Biochemist: An arginine in a target loop makes the only salt bridge with our starting nanobody. The target is a Trm112 family protein from Chromatiales, possibly just one domain: MIDRKLVEILRCPVTRQAVTVAPKDRLRELNAAIDAGELCHPDGRKVEAPLETALVTSDGSRIYPVRDGIPIMLADEAIVAAPETAQDA

The nanobody starts as: QVQLQESGGGLVQAGGSLRLSCVASGRTVTLDLVVWFRQAPGKERKFVAAILDGRSGEAESVKGRFTISRDNAKNTVHLQMNSLKPEDTAVYYCHSLVPSDSSPYWGKGTQVTVSS

Modelled complex:
């Protein structure tokens, strides 16, 4: 489980939004969307595994996995609804 | 290439202090998120402290005893560890992301041993 103090420090590497730990209901919805193929990484790669823990940006647009208590705060490892271009602004 | 190197570990009596450093070397780069983790033998790696921009924080178990800080002139992050306890014994790792590389970096770790 990720430490709450660490979550308070984290920011989205792309948008600089704050992140929160996805609640159980939200995590269930995310995993269902992953199973249905409705989520991808920004480059269009398929999300390969269900999430045990996830961080969600304040606007809900980007999700970052946590693995073994380590937040994977990398732009290309985000989970999004649709692929993005390098200059998607 | 950016490389992280931890230093400042060692053996110290309970109640003592140590100051760990995490230095980024290679090409000139400003570290973004820097996180200290620690891992005791046979235990999971645990969060200790993090710094991002002007924001910093420490795990509850070390709050008030450990302080993370950054020296951008030296491209260095420090972990000041006061009032050390035997349960702080672990290998301490720094972890960082370099946004331009989209890559995680880890140091090799520095051993901290606190004797009673």
């Amino acid at each position: 489980m990720i430490d709450r103090k660490l979550v308070e420090i984290l920011r989205c590497p792309v948008t600089r939004q704050a992140v929160t730990v996805a609640p159980k209901d939200r995590l269930r919805e995310l995993n269902a969307a992953i199973d249905a193929g409705e989520l991808c990484h920004p480059d269009g790669r398929k999300v390969e595994a269900p999430l045990e823990t996830a961080l969600v940006t304040s606007d809900g647009s980007r999700i970052y996995p946590v693995r073994d208590g380590i937040p994977i705060m990398l732009a290309d490892e985000a989970i999004v609804a649709a692929p993005e271009t390098a200059q998607d602004a | 290439q950016v490389q992280l190197q931890e230093s400042g570990g060692g053996l110290v009596q309970a109640g003592g202090s140590l100051r760990l450093s995490c230095v980024a070397s290679g090409r000139t780069v400003t570290l973004d998120l820097v996180v200290w983790f620690r891992q005791a033998p046979g235990k999971e790696r645990k969060f200790v402290a993090a710094i991002l921009d002007g924001r910093s924080g420490e795990a509850e178990s070390v709050k008030g005893r450990f302080t993370i800080s950054r020296d951008n002139a030296k491209n260095t992050v420090h972990l000041q560890m006061n009032s050390l306890k035997p349960e702080d014994t672990a290998v301490y790792y720094c972890h960082s992301l370099v946004p331009s590389d989209s890559s995680p970096y880890w140091g090799k770790g520095t051993q901290v041993t606190v004797s009673s």

Structural biologist: Nothing here is measured; structures and outcomes alike are computed. Numbering runs sequentially along each chain, and all substitutions are in the binder. That arginine, target Arg16, pairs with binder Asp32. Binder framework residues Phe37 and Trp106 rest on target Ile70, and Phe47 on target Asp3, Lys5 and Leu6.

Biochemist: Take L52W, R55F and S103R. In CDR2, Leu52 lies against target Ile9, Leu10 and Arg11, while Arg55 rests on Arg11 and hydrogen-bonds to the target's Glu8 backbone. Ser103, in CDR3, grazes target Leu74. Keep this mutant or drop it?

Structural biologist: Drop it; predicted binding suffers. Trp52 preserves leucine's contacts and Arg103 stays peripheral, but Phe55 only brushes the target, and the Asp32 bridge disappears. Losing those polar links may be the cost.

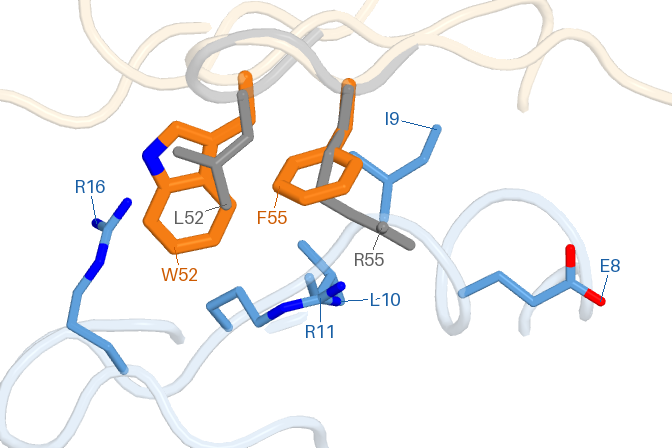
L52W and R55F near target Glu8 to Arg11 and Arg16, with old side chains gray, new ones orange and target residues blue. The close-ups each come from a single predicted structure, whose polar contacts are dashed; some don't hold up in repeat predictions, and the text doesn't count them.

Biochemist: In which direction do A50N, L52F and L97G push binding? Besides Leu52, they replace CDR2's Ala50, against target Ile9, and CDR3's Leu97, against target Met73 and Leu74.

Structural biologist: Sharply downward, in the prediction. No reliable pose emerges, so I can only suspect that disturbing three hydrophobic contacts together is too much.

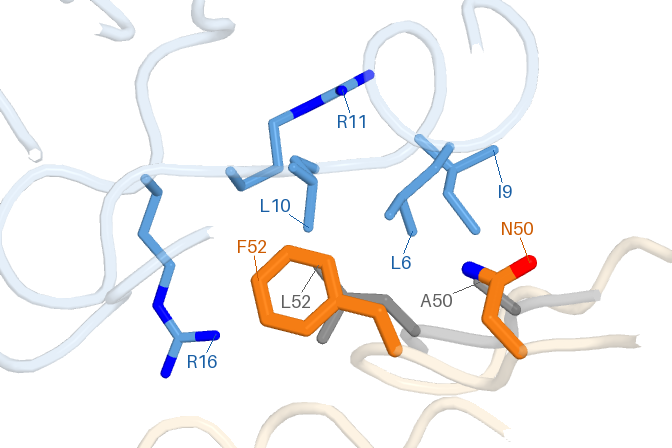
L52F and A50N with target Leu6, Ile9, Leu10, Arg11 and Arg16.

Biochemist: L33G with L97T alters Leu97 and CDR1's Leu33, which touches target Leu10. True or false: this mutant binds less tightly than the working design?

Structural biologist: True, as modelled. Gly33 makes no lasting contact, and Thr97 merely skims target Leu10 and Met73. Both probably leave hydrophobic surface uncovered.

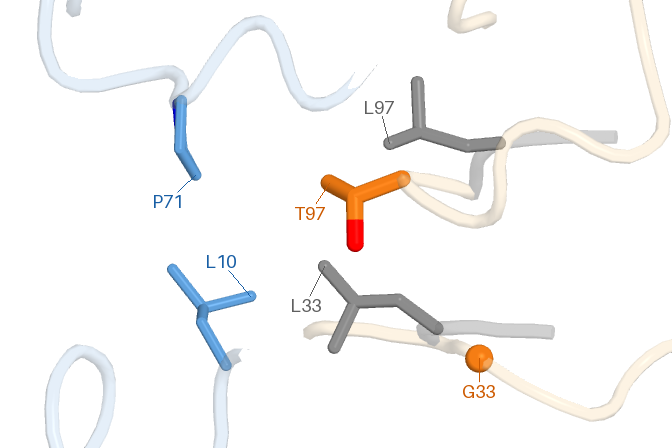
L97T and L33G near target Leu10 and Pro71, with the old binder overlaid on the new pose.

Biochemist: What about E58Y, S100E and S103K? CDR2's Glu58 grazes target Lys5, CDR3's Ser100 has no steady partner, and Ser103 brushes target Leu74. Keep or drop?

Structural biologist: Either way; predicted binding hardly shifts, and the working design stays. The replacements remain just as marginal, which may explain the tolerance.

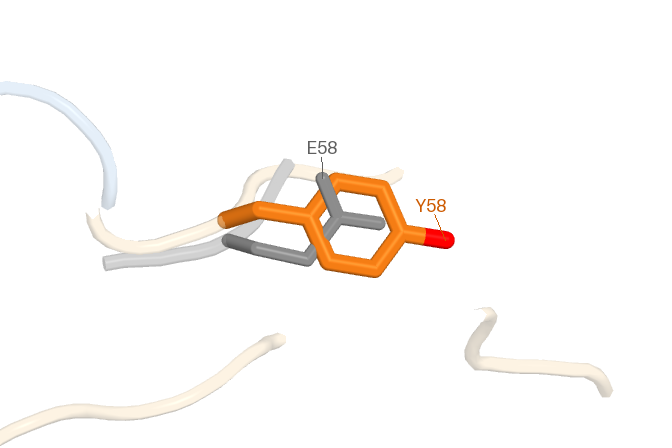
E58Y, with no target residue close enough to draw.

Biochemist: Which way do A50Y and L52D move binding? Both old residues touch target Ile9, and Leu52 also reaches Leu10 and Arg11.

Structural biologist: Downward, by computation. Tyr50 still meets Ile9, but the pose shifts, Asp52 finds no stable partner, and binder Leu33 leaves target Leu10. Perhaps tyrosine's bulk displaces the binder.

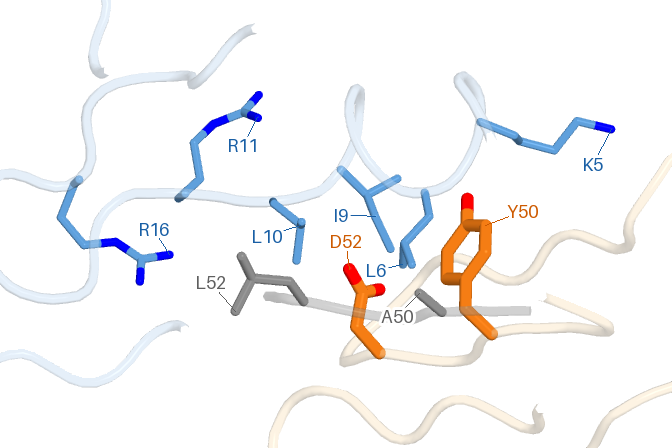
L52D and A50Y with target Lys5, Leu6, Ile9, Leu10, Arg11 and Arg16.

Biochemist: T30S and S56T change CDR1's Thr30, without steady contact, and CDR2's Ser56, just touching target Ile9. True or false: binding weakens?

Structural biologist: False; predicted binding is roughly equal, so neither is adopted. Both are conservative changes that stay at the margin. Binder Asp53 replaces Asp32 opposite target Arg16, suggesting that the arginine can change partners.

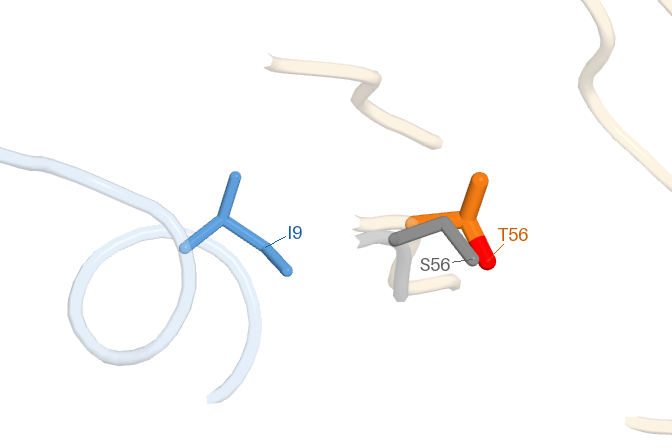
S56T beside target Ile9.

Biochemist: Would you keep L33I with L52I? Leu33 touches target Leu10, and Leu52 spans Ile9 to Arg11.

Structural biologist: No; modelled binding suffers. Ile33 loses Leu10, Ile52 loses Arg11, and the Asp32 bridge goes. Isoleucine branches nearer the backbone, so equal greasiness may not give equal reach.

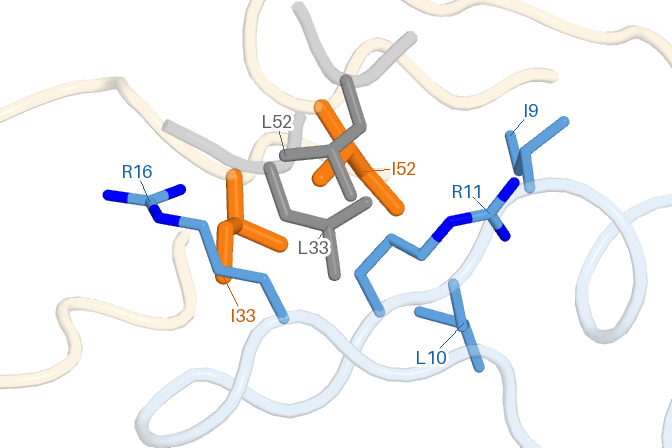
L52I and L33I with target Ile9, Leu10, Arg11 and Arg16.

Biochemist: Where do R55Y and E58W take binding? Arg55 holds the target's Glu8 backbone and Arg11; Glu58 grazes target Lys5.

Structural biologist: Far downward, in the prediction. Tyr55 only brushes target Ile9, and Trp58 stays marginal. Arginine's backbone hydrogen bond and packing may outweigh its nearness to another positive charge, though tryptophan could share the blame.

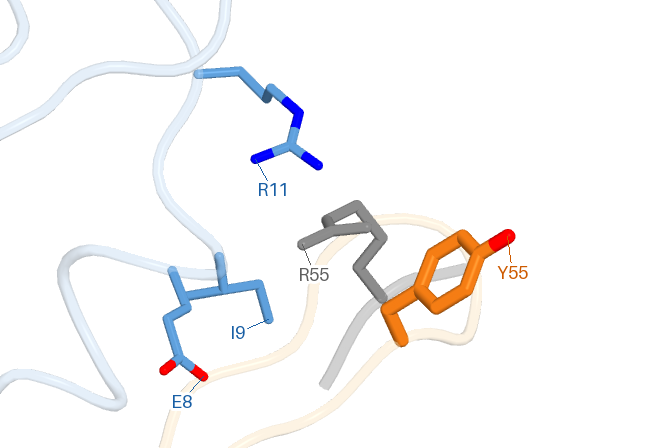
R55Y near target Glu8, Ile9 and Arg11.

Biochemist: Consider L97I with S103R. Leu97 sits on target Met73 and Leu74, and Ser103 skims Leu74. True or false: binding weakens?

Structural biologist: False; it is predicted to tighten, and this becomes the working design. Ile97 rests on Leu74, while Arg103 only grazes it. The contacts don't explain the gain.

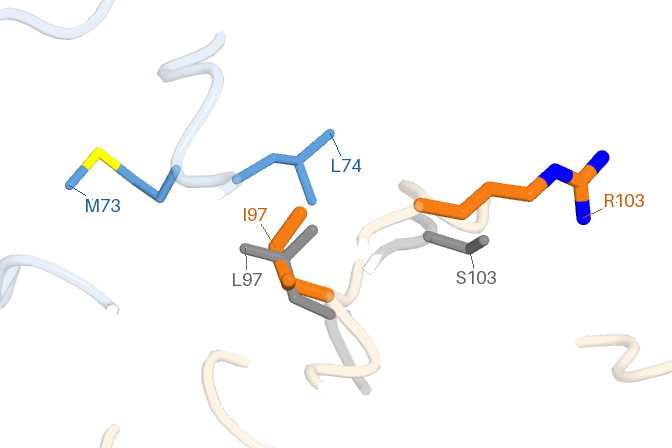
L97I and S103R beside target Met73 and Leu74.

Biochemist: Now L52D, P99Y and S102R. Leu52 covers target Ile9 to Arg11. In CDR3, Pro99 has no steady contact and Ser102 brushes target Leu74, Ala75 and Asp76. Keep or drop?

Structural biologist: Keep it; predicted binding improves, and all three carry forward. Asp52 takes over target Arg16 from binder Asp32, Tyr99 meets target Pro13, and Arg102 forms a salt bridge with Asp76. Matched charges and added packing plausibly help. L52D fared poorly alongside A50Y, so its company seems to matter.

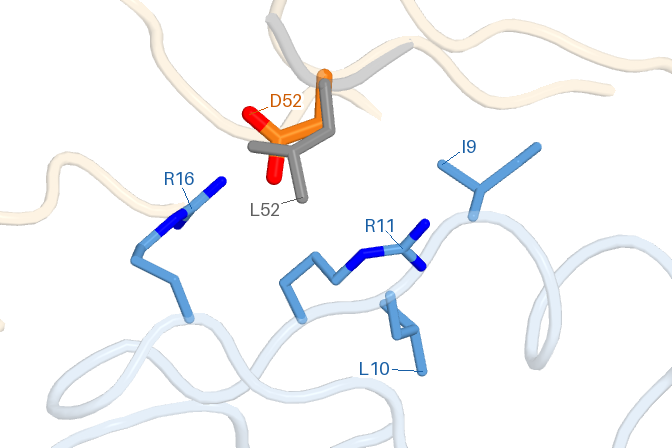
L52D with target Ile9, Leu10, Arg11 and Arg16.

Biochemist: Which direction for R55Q, I97V and R102F? Arg55 now bonds to the target's Ile9 backbone and rests on Arg11, Ile97 touches target Met73 and Leu74, and Arg102 pairs with target Asp76.

Structural biologist: Downward, as computed. Gln55 hydrogen-bonds to Arg11 instead, Val97 keeps only Leu74, and Phe102 trades the salt bridge for contact with target Ala75. Any of those losses could contribute.

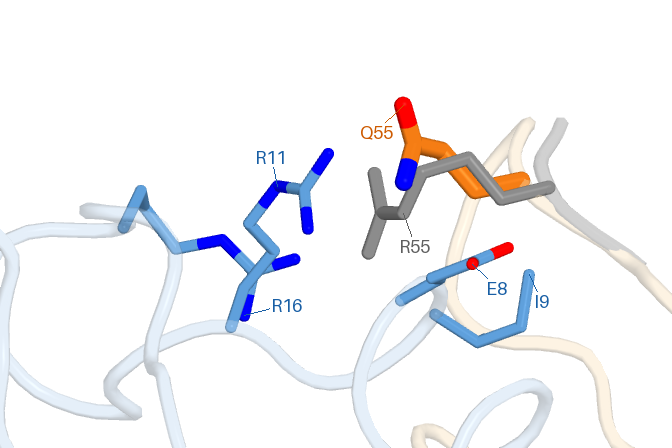
R55Q with target Glu8, Ile9, Arg11 and Arg16.

Biochemist: A50M, D52S and Y99R replace the residues meeting target Ile9, Arg16 and Pro13, respectively. True or false: this mutant binds less tightly?

Structural biologist: True, and by a wide predicted margin. There is no trustworthy pose to inspect. Conceivably methionine crowds Ile9, while removing an acid and adding a base disfavors the region around Arg16.

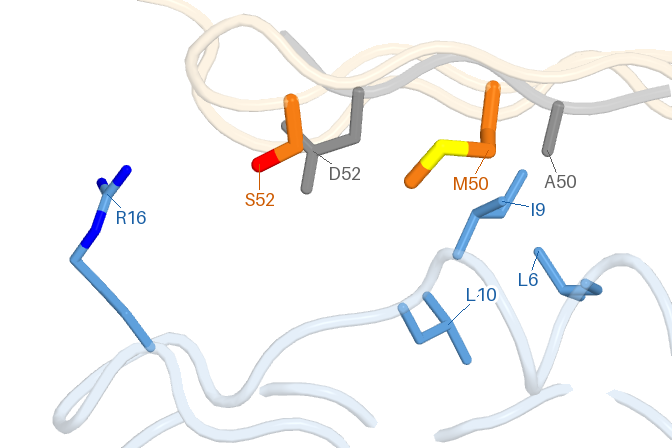
A50M and D52S with target Leu6, Ile9, Leu10 and Arg16.

Biochemist: R55Y, G57D and A59K all fall in CDR2. Arg55 holds target Ile9 and Arg11, Gly57 skims target Lys5 and Ile9, and Ala59 grazes target Asp3. Worth keeping?

Structural biologist: No; predicted binding falls. Tyr55 lies against Ile9 and Arg11 without the backbone bond, and Lys59 stays marginal. Binder Asp57 and Glu60 form salt bridges with Lys5, but Asp57 also nears target Glu8. Repulsion and the missing bond may outweigh the gains.

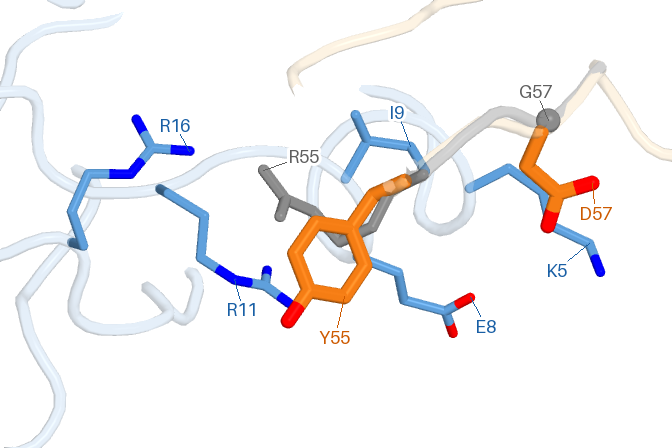
R55Y and G57D with target Lys5, Glu8, Ile9, Arg11 and Arg16.

Biochemist: How does binding move with G57I and R102F? Gly57 lightly touches the target's Lys5 and Ile9, and Arg102 pairs with its Asp76.

Structural biologist: Steeply downward, in the model. Ile57 presses against target Lys5, Glu8 and Ile9, and Phe102 again settles for Ala75. The lost bridge is a suspect, as is crowding where glycine left room.

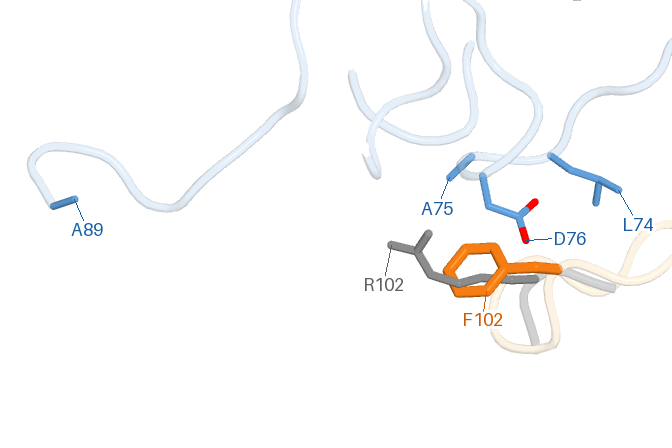
R102F with target Leu74, Ala75, Asp76 and Ala89.

Biochemist: Take L33Y with I97V. Leu33 here touches target Leu10 and Met73, and Ile97 touches Met73 and Leu74. True or false: binding weakens?

Structural biologist: True; the predicted loss is large. Tyr33 keeps both partners, while Val97 gives up Met73. The contacts hardly explain so much, though tyrosine may fit this hydrophobic patch poorly.

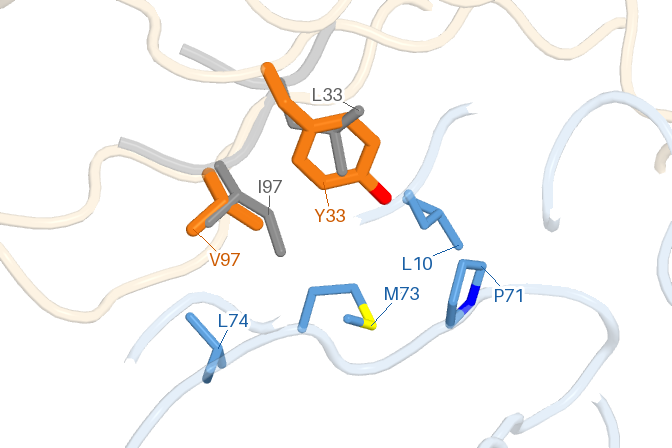
L33Y and I97V with target Leu10, Pro71, Met73 and Leu74.

Biochemist: Would you keep Y99I with P104E? In CDR3, Tyr99 rests on target Pro13 and Pro104 on target Leu74.

Structural biologist: Yes; predicted binding improves, giving a new working design. Ile99 and Glu104 retain those same partners, so the contacts leave the gain unexplained. Removing proline might let the loop settle differently.

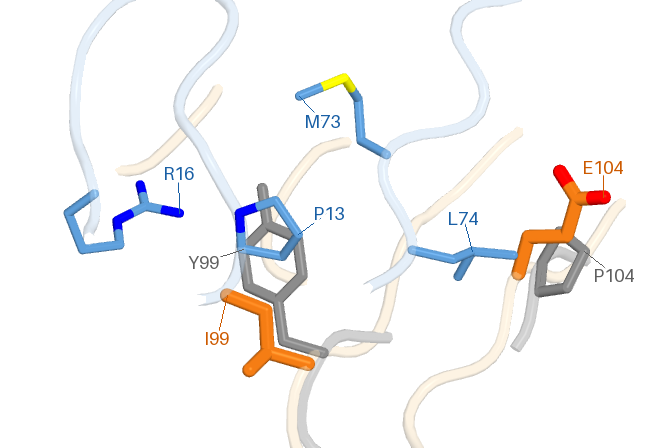
Y99I and P104E with target Pro13, Arg16, Met73 and Leu74.

Biochemist: Which way do L33I, A50E and D52Q push binding? The old residues meet target Leu10, Ile9 and Arg16, respectively.

Structural biologist: Downward, by prediction, and in a different pose. Ile33 moves to target Met73, while Glu50 and Gln52 touch target Leu74 and hydrogen-bond to nearby backbone. Putting a charge against Ile9 while removing Arg16's partner probably undermines the original fit.

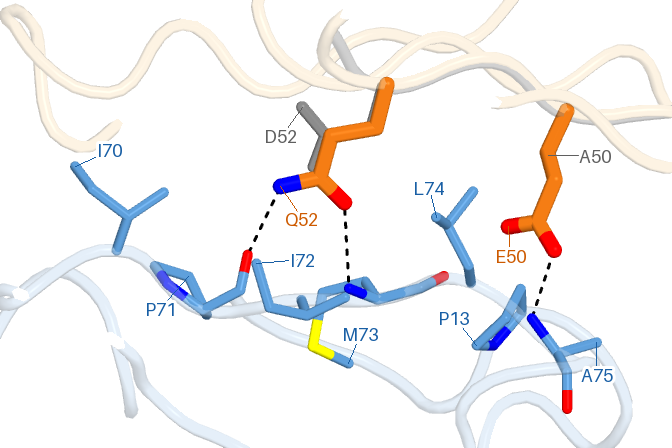
D52Q and A50E with target Pro13 and Ile70 to Ala75, with the old binder overlaid on the new pose.

Biochemist: Which design comes out best overall?

Structural biologist: The one carrying L52D, L97I, P99I, S102R, S103R and P104E. Its modelled interface is confident, and it is predicted to bind far better than the start: QVQLQESGGGLVQAGGSLRLSCVASGRTVTLDLVVWFRQAPGKERKFVAAIDDGRSGEAESVKGRFTISRDNAKNTVHLQMNSLKPEDTAVYYCHSIVISDRREYWGKGTQVTVSS

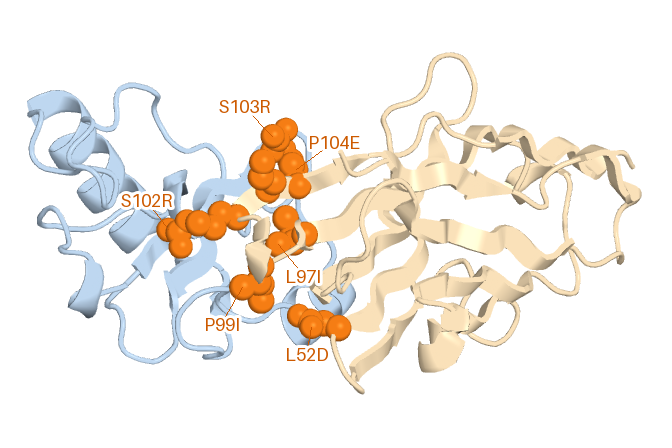
The final complex, target pale blue and binder pale orange, with side chains that differ from the start as orange spheres.

Biochemist: So what does this target want from a binder?

Structural biologist: The predictions favor a hydrophobic center flanked by matched charges, though substitutions always came in groups, so individual preferences are inferred. Binder Val35 and the framework aromatics at 37, 47 and 106, never varied, cover target Leu6 and Ile70. Leucine at 33 suits target Leu10, and a small alanine at 50 suits Ile9. Isoleucines at 97 and 99 serve the target's Met73–Leu74 stretch and Pro13, with Glu104 also against Leu74.

Around that center, the models favor aspartate at 52 for target Arg16, arginine at 102 for target Asp76, and arginine at 55 to reach the target backbone. They argue against enlarging 50 or 57, shrinking 97, or replacing Leu33, Arg55 or Arg102, even when the replacement offers new contacts.